How can a binder cover exposed hydrophobic groups while also satisfying the charges around them? This mostly helical site, on an Hpt domain protein from Cyanophyceae, places phenylalanine rings and small side chains among glutamates, arginines and a lysine.

Target: MLKAHGRQDYTDTLSTETLSTEFDWQQLQQLAGGDAEFEAELLAMFLNDARNSLRLLEGAIASKKLETIESVAHSLRGASANVGASAIANTAFELEHAARAGKTFSAFGLVREIDSYCQKIQAQLQAQI

Starting nanobody: QVQLVESGGGLVQAGGSLRLSCAASGFTFGDSAMWWYRQAPGKEREWVAAIFLRSDSTWYADSVKGRFTISRDNAKNTVYLQMNSLKPEDTAVYYCNVNVLIGGRDNEEYWGQGTQVTVSA

Backbone model:
Amino acid sequence: MLKAHGRQDYTDTLSTETLSTEFDWQQLQQLAGGDAEFEAELLAMFLNDARNSLRLLEGAIASKKLETIESVAHSLRGASANVGASAIANTAFELEHAARAGKTFSAFGLVREIDSYCQKIQAQLQAQI
Amino acid sequence: QVQLVESGGGLVQAGGSLRLSCAASGFTFGDSAMWWYRQAPGKEREWVAAIFLRSDSTWYADSVKGRFTISRDNAKNTVYLQMNSLKPEDTAVYYCNVNVLIGGRDNEEYWGQGTQVTVSA
């Protein structure tokens, strides 16, 4: 097996460096004015709000309330973009569009992806203590 | 392939209880959210309850909250619907439903054959 820096992005993301393709850490850093403690606070607040949004999305998918899926996805997209959570923002954009198109089947898979990204970010935050 | 088989329906008097089961096969059960729907004669099929991947991620239609409980047993690939305090308006064919993730973000929807629940006054 080739040993590589190239645990390339084909299958997994590596630690902080590969998360930068899924998360723009410089944008979070600029938002927090370079204050690492404030960065962690902003990210923790975002994750709490994202968890709440995921709960709302589950309920809306369960009951097929397409307008609710669209509205929550739209808000999550904006919040994600603000903190630099690029992968979540992109996935929320797709979720918003799937809801507009009446495609409830696609919404479940996209919510699972967003949850997966949130778990990665939470793990990174906990590693910083 | 994907199969959903409902059981446990029957005739019961108002105020009684029934427990429905949905045995699932042909897909990765633990990765799928599961739904119960019902359809009364002459009416459209309506959502009753849903359970997501975790046992405590459950959702109910307003008409059944507090009376019905959805649960899952991943070891048995089975979803349950415990129906208490049954009313004549709960009379319907009850269907199990799943959306199976088939690749990336694509899903396919599957339905069981249904089990009849009849609640007499």
């Amino acid at each position: 097996m080739l040993k590589a820096h190239g645990r390339q992005d084909y299958t997994d993301t590596l630690s902080t460096e590969t998360l930068s393709t899924e998360f723009d850490w410089q944008q979070l850093q600029q938002l927090a004015g370079g204050d690492a403690e404030f960065e962690a606070e902003l990210l923790a607040m975002f994750l709490n709000d994202a968890r709440n949004s995921l709960r709302l999305l589950e309920g809306a998918i369960a009951s097929k309330k397409l307008e609710t899926i669209e509205s929550v996805a739209h808000s999550l997209r904006g919040a994600s973009a603000n903190v630099g959570a690029s992968a979540i923002a992109n996935t929320a954009f797709e979720l918003e569009h799937a809801a507009r198109a009446g495609k409830t089947f696609s919404a479940f898979g996209l919510v699972r992806e967003i949850d997966s990204y949130c778990q990665k970010i939470q793990a990174q935050l906990q590693a910083q203590i | 392939q994907v199969q959903l088989v409902e059981s446990g329906g029957g005739l019961v008097q108002a105020g009684g209880s029934l427990r429905l089961s949905c045995a699932a096969s042909g897909f990765t059960f633990g990765d799928s959210a599961m739904w119960w729907y019902r359809q009364a004669p002459g009416k459209e099929r309506e959502w009753v309850a849903a359970i997501f991947l975790r046992s405590d991620s459950t959702w109910y239609a307003d008409s059944v909250k507090g009376r019905f409980t959805i649960s899952r047993d991943n070891a048995k690939n089975t979803v349950y619907l415990q129906m208490n305090s049954l009313k004549p308006e709960d009379t319907a064919v009850y269907y199990c439903n799943v959306n199976v993730l088939i690749g990336g973000r694509d899903n396919e929807e599957y339905w069981g054959q249904g089990t009849q629940v009849t609640v007499s006054a």

All structures and binding outcomes here are computational estimates, and none has been measured. Numbering runs sequentially along each chain and follows no antibody scheme. Each mutant is built on the reference, the best design so far, and its mutations are carried forward only if it becomes the new reference.

Claim: S57A/N107M binds better than the starting reference. Agree or disagree?

Result: Disagree; it is predicted to bind far worse. In the reference, S57 in CDR2 hydrogen-bonds to target E58, and N107 in CDR3 to the backbone of target F105. Neither new side chain suits those bonds, but the mutant cannot be placed reliably, and neither mutation can be blamed alone.

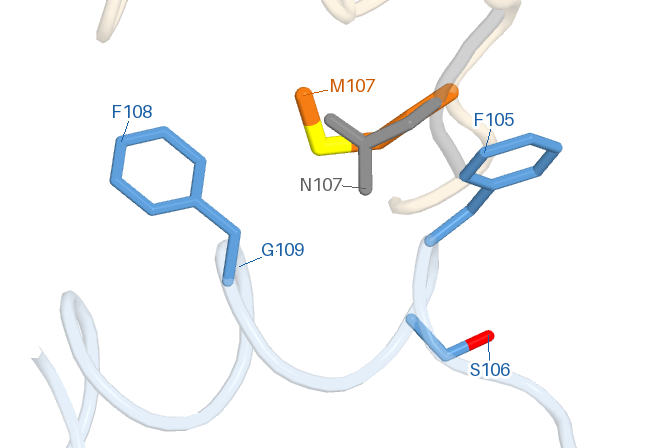
N107M laid onto the reference pose, with the old side chain gray, the new one orange, and target F105, S106, F108 and G109 blue. Dashes in these pictures mark polar contacts in a single prediction; the text counts only contacts that most of the models share.

Is E109V expected to keep, gain or lose binding?

Result: It is likely to lose a great deal. Binder E109, in CDR3, rests against target F105, whereas valine yields no dependable complex. A more hydrophobic side chain is apparently not enough beside this ring.

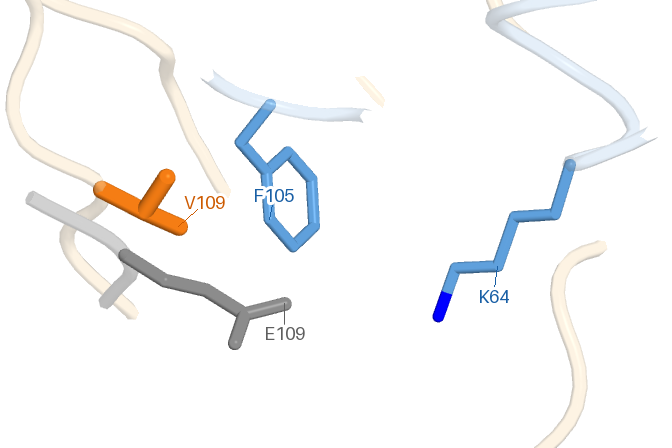
E109V with target K64 and F105.

Rank N107R against the reference: which binds more strongly?

Result: The reference is predicted to be stronger. The arginine touches target F108 but gives up the backbone bond to target F105. It also approaches target R112, so charge repulsion may contribute.

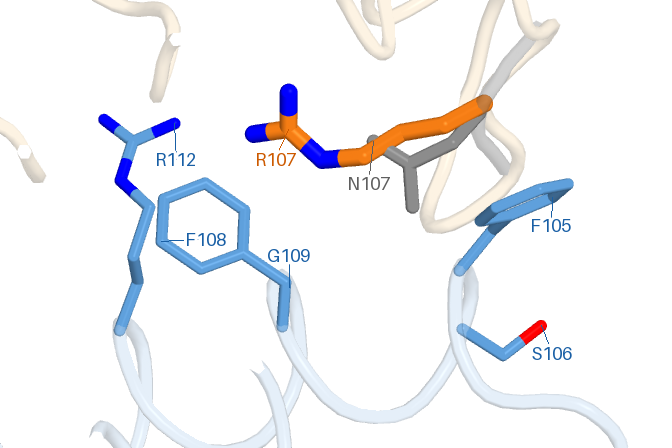
N107R with target F105, F108 and R112.

Claim: W59T improves on the reference. Agree or disagree?

Result: Disagree; computed binding is far weaker. Binder W59, in CDR2, spreads across target R55, E58, G59 and A62. Threonine is probably too small to cover this stretch of helix, and no convincing binding arrangement emerges.

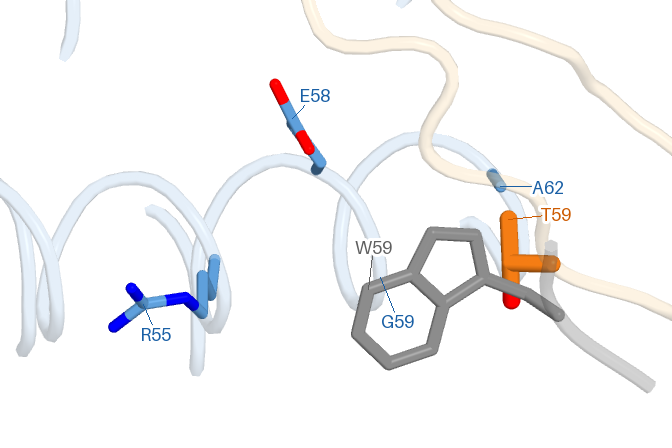
W59T with target R55, E58, G59 and A62.

Should we expect A33I/N107S to keep, gain or lose binding?

Result: A gain is predicted, and this becomes the reference. I33 in CDR1 offers target F108 more hydrophobic surface than alanine does, while S107 keeps the backbone bond to target F105. Elsewhere, binder D31 gains a salt bridge to target R112 and binder W35 reaches target I61 and K64, although some packing against target R55 and E113 is lost. Either mutation, or both, could be responsible.

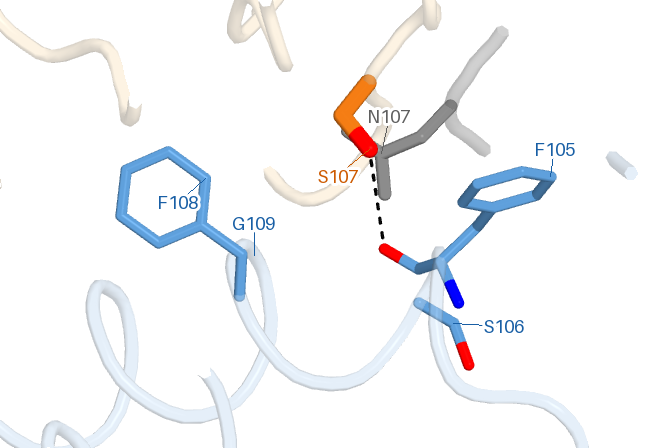
N107S with target F105, S106, F108 and G109.

Which binds more strongly, N99L or the reference?

Result: The mutant is predicted to be stronger and becomes the reference. In CDR3, N99 touches only target F108, while leucine meets both F105 and F108. A nonpolar side chain plausibly suits these rings well enough to outweigh the loss of binder S107's hydrogen bond.

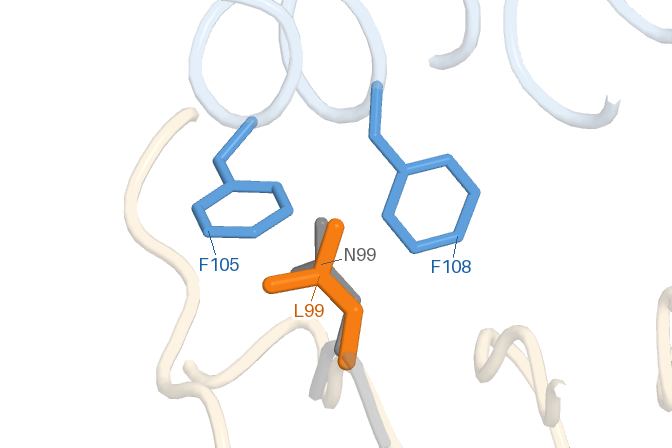
N99L with target F105 and F108.

Claim: E109Q is a better binder than the reference. Agree or disagree?

Result: Disagree; it is predicted to bind worse. Glutamine lies against target F105 just as glutamate does. Binder S107 regains its hydrogen bond, while binder D31 loses packing against target R112. The negative charge may matter, perhaps because target K64 is nearby, but the contacts do not settle this.

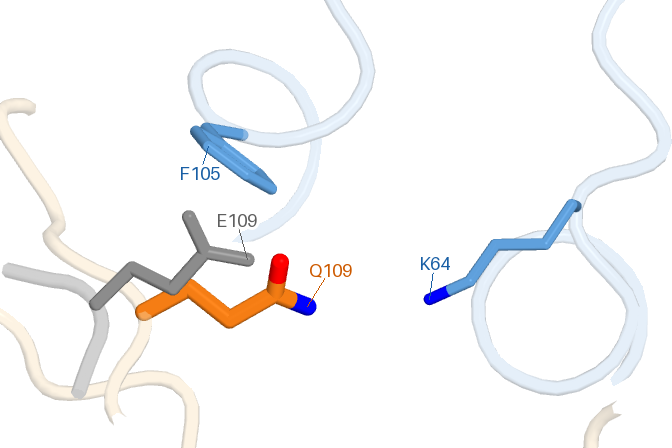
E109Q with target K64 and F105.

Does L101T keep, gain or lose binding?

Result: It is expected to lose binding. L101 in CDR3 leans on target R112. Threonine keeps that contact and adds target F108, though binder R54 no longer packs against target R112. Leucine may better cover the hydrocarbon portion of the arginine.

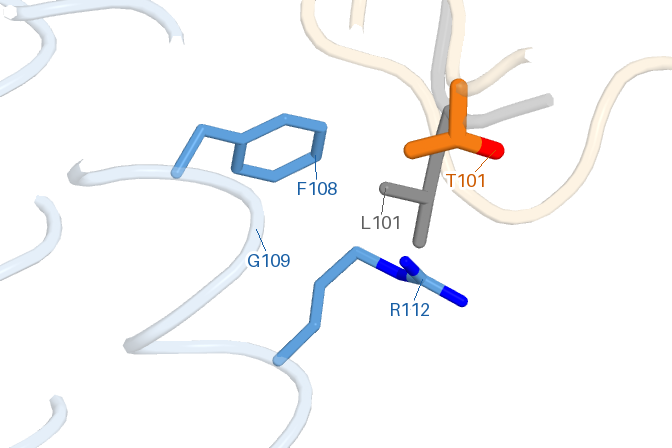
L101T with target F108, G109 and R112.

Rank R105W against the reference: which is the stronger binder?

Result: Neither; they are predicted to be about equal, so the reference stays. Binder R105, in CDR3, forms salt bridges with target E94 and E113. Tryptophan instead lies along target G109, R112, E113 and S116, and binder S107 recovers its hydrogen bond. The new contacts seem to offset the lost ones.

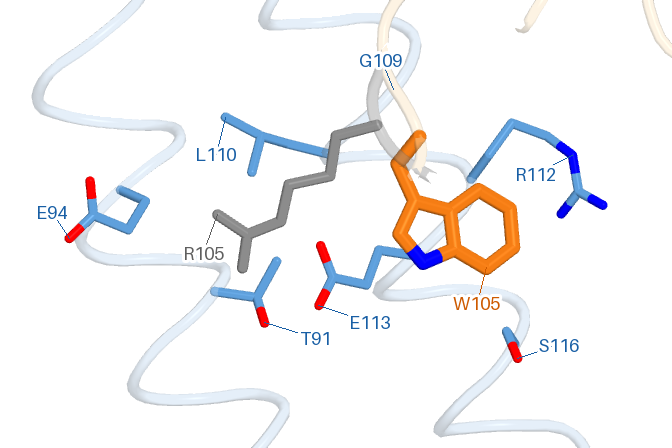
R105W with target E94, G109, R112, E113 and S116.

Claim: L99N/S107F outperforms the reference. Agree or disagree?

Result: Disagree; modelled binding is far worse. Where S107 only grazes target F105, phenylalanine contacts target F105, F108 and G109. However, binder position 99 loses target F108, and binder D31 and L101 lose packing against target R112. Giving up leucine probably explains part of the drop, and the bulky ring may also displace its neighbours.

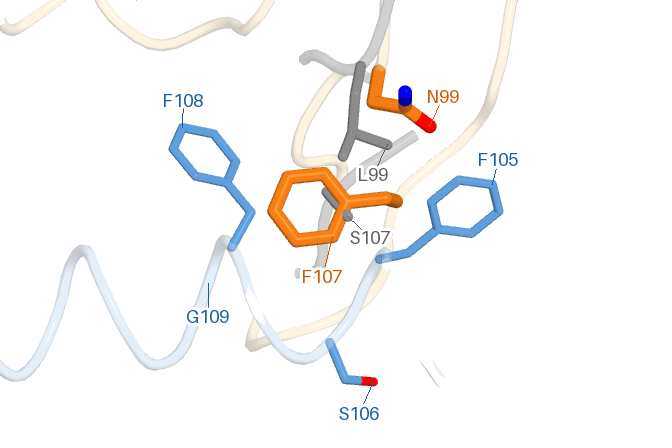
L99N/S107F with target F105, S106, F108 and G109.

Is R54Y likely to keep, gain or lose binding?

Result: It is expected to gain, and it becomes the reference. R54 in CDR2 pairs with target D115 but sits close to the positive target R112. Tyrosine gives up that salt bridge, lies against target F108 and R112, and hydrogen-bonds to target E58. Relief of repulsion and the new contacts may both help, even though binder F52 leaves target F108.

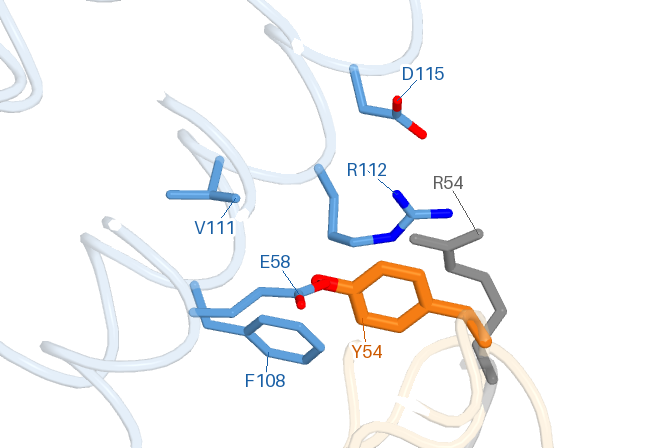
R54Y with target E58, F108, R112 and D115.

Which holds the target more strongly, L101A or the reference?

Result: The reference, by a wide predicted margin. Alanine loses leucine's contact with target R112 and only brushes target F108. Together with the milder loss for threonine, this suggests that the position needs nonpolar reach.

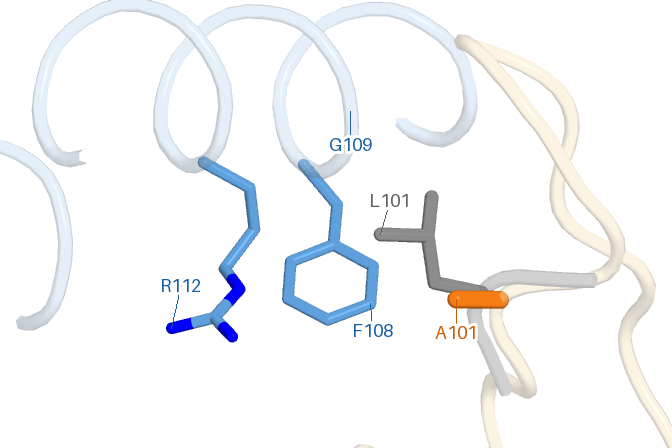
L101A with target F108, G109 and R112.

Claim: W35V binds better than the reference. Agree or disagree?

Result: Disagree; predicted binding falls sharply. W35 in CDR1 covers target I61, A62 and K64 and hydrogen-bonds to the A62 backbone. Valine makes no lasting contact, probably because it lacks both the broad ring and its NH donor.

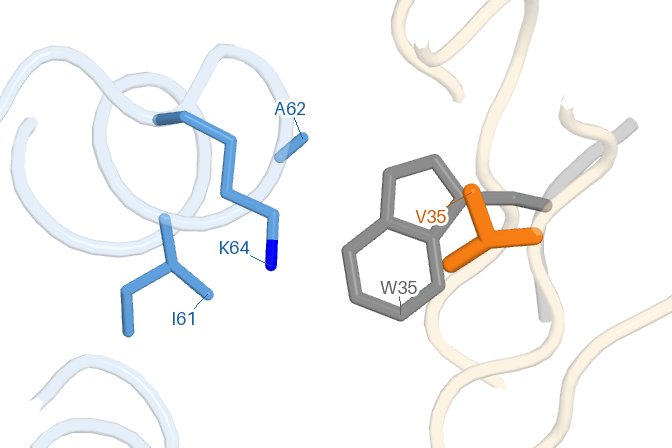
W35V with target I61, A62 and K64.

Would Y54D/L101Q keep, gain or lose binding?

Result: A large loss is expected. Both original side chains touch target R112, and Y54 also engages target E58 and F108. Neither replacement stays in contact, the nanobody shifts, and binder D31 loses its salt bridge. Removing nonpolar surface is a plausible cause, but the two effects cannot be separated.

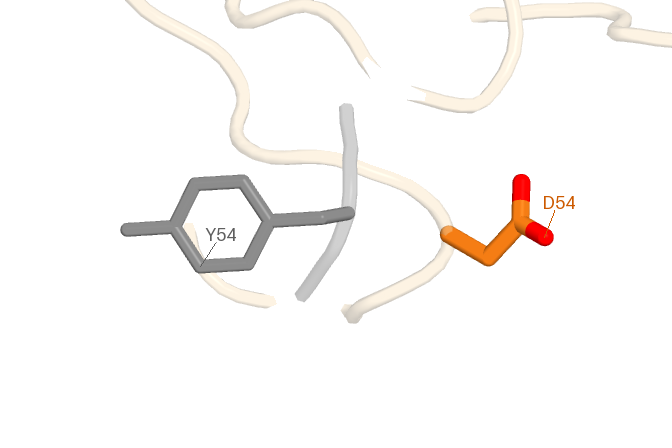
Y54D, with the reference binder laid onto the mutant's pose.

Rank A50R against the reference: which binds more strongly?

Result: The reference is computed to be far stronger. A50 in CDR2 just reaches target A62, and with arginine there is no trustworthy placement of the nanobody. Slight contact need not mean spare room, and a long, charged side chain may not fit here.

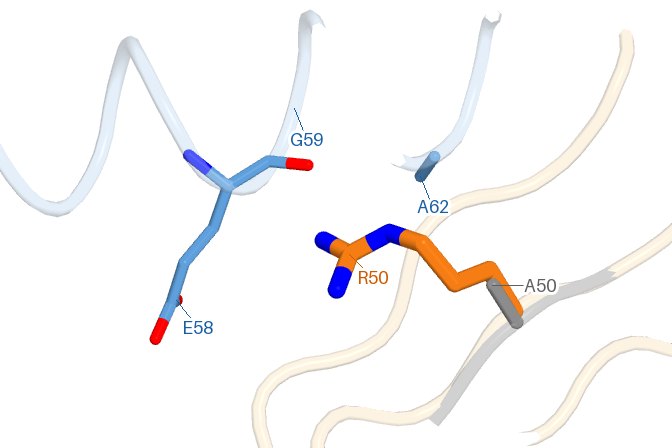
A50R laid onto the reference pose, with target E58, G59 and A62.

The best design overall is A33I/R54Y/N99L/N107S. It has a confidently modelled interface and is predicted to bind far better than the starting nanobody.

Final sequence: QVQLVESGGGLVQAGGSLRLSCAASGFTFGDSIMWWYRQAPGKEREWVAAIFLYSDSTWYADSVKGRFTISRDNAKNTVYLQMNSLKPEDTAVYYCNVLVLIGGRDSEEYWGQGTQVTVSA

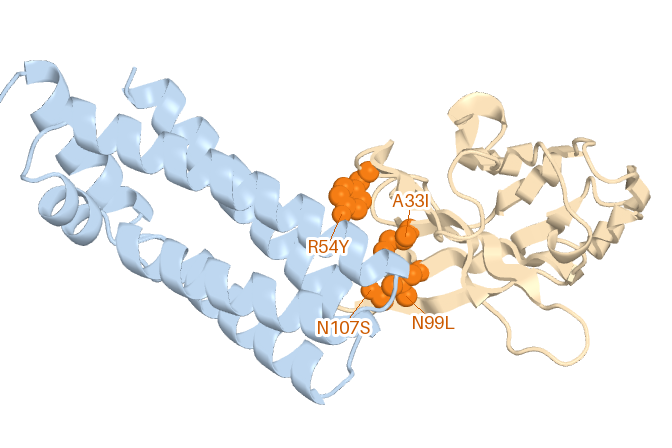
The final complex, with the target pale blue, the binder pale orange and the side chains that differ from the start as orange spheres.

The predictions favor broad aromatic cover over the target from R55 to K64, supplied by binder W35, F52 and W59; shrinking either tryptophan is costly. Around these rings, binder Y54, S55 and S57 hydrogen-bond to target E58, and binder Y37 to target K64. Target F105 and F108 suit leucine at binder position 99, supported by I33, whose own contribution is not isolated. Target R112 is met by an acid at binder position 31, an uncharged aromatic at 54 and a long nonpolar side chain at 101.

On the binder, the predictions also favor keeping glutamate at 109, while 105 accepts either arginine or tryptophan. They argue against shortening L101, placing arginine at 54 or 107 near the charge of target R112, and, more tentatively, adding bulk at binder positions 50 and 107.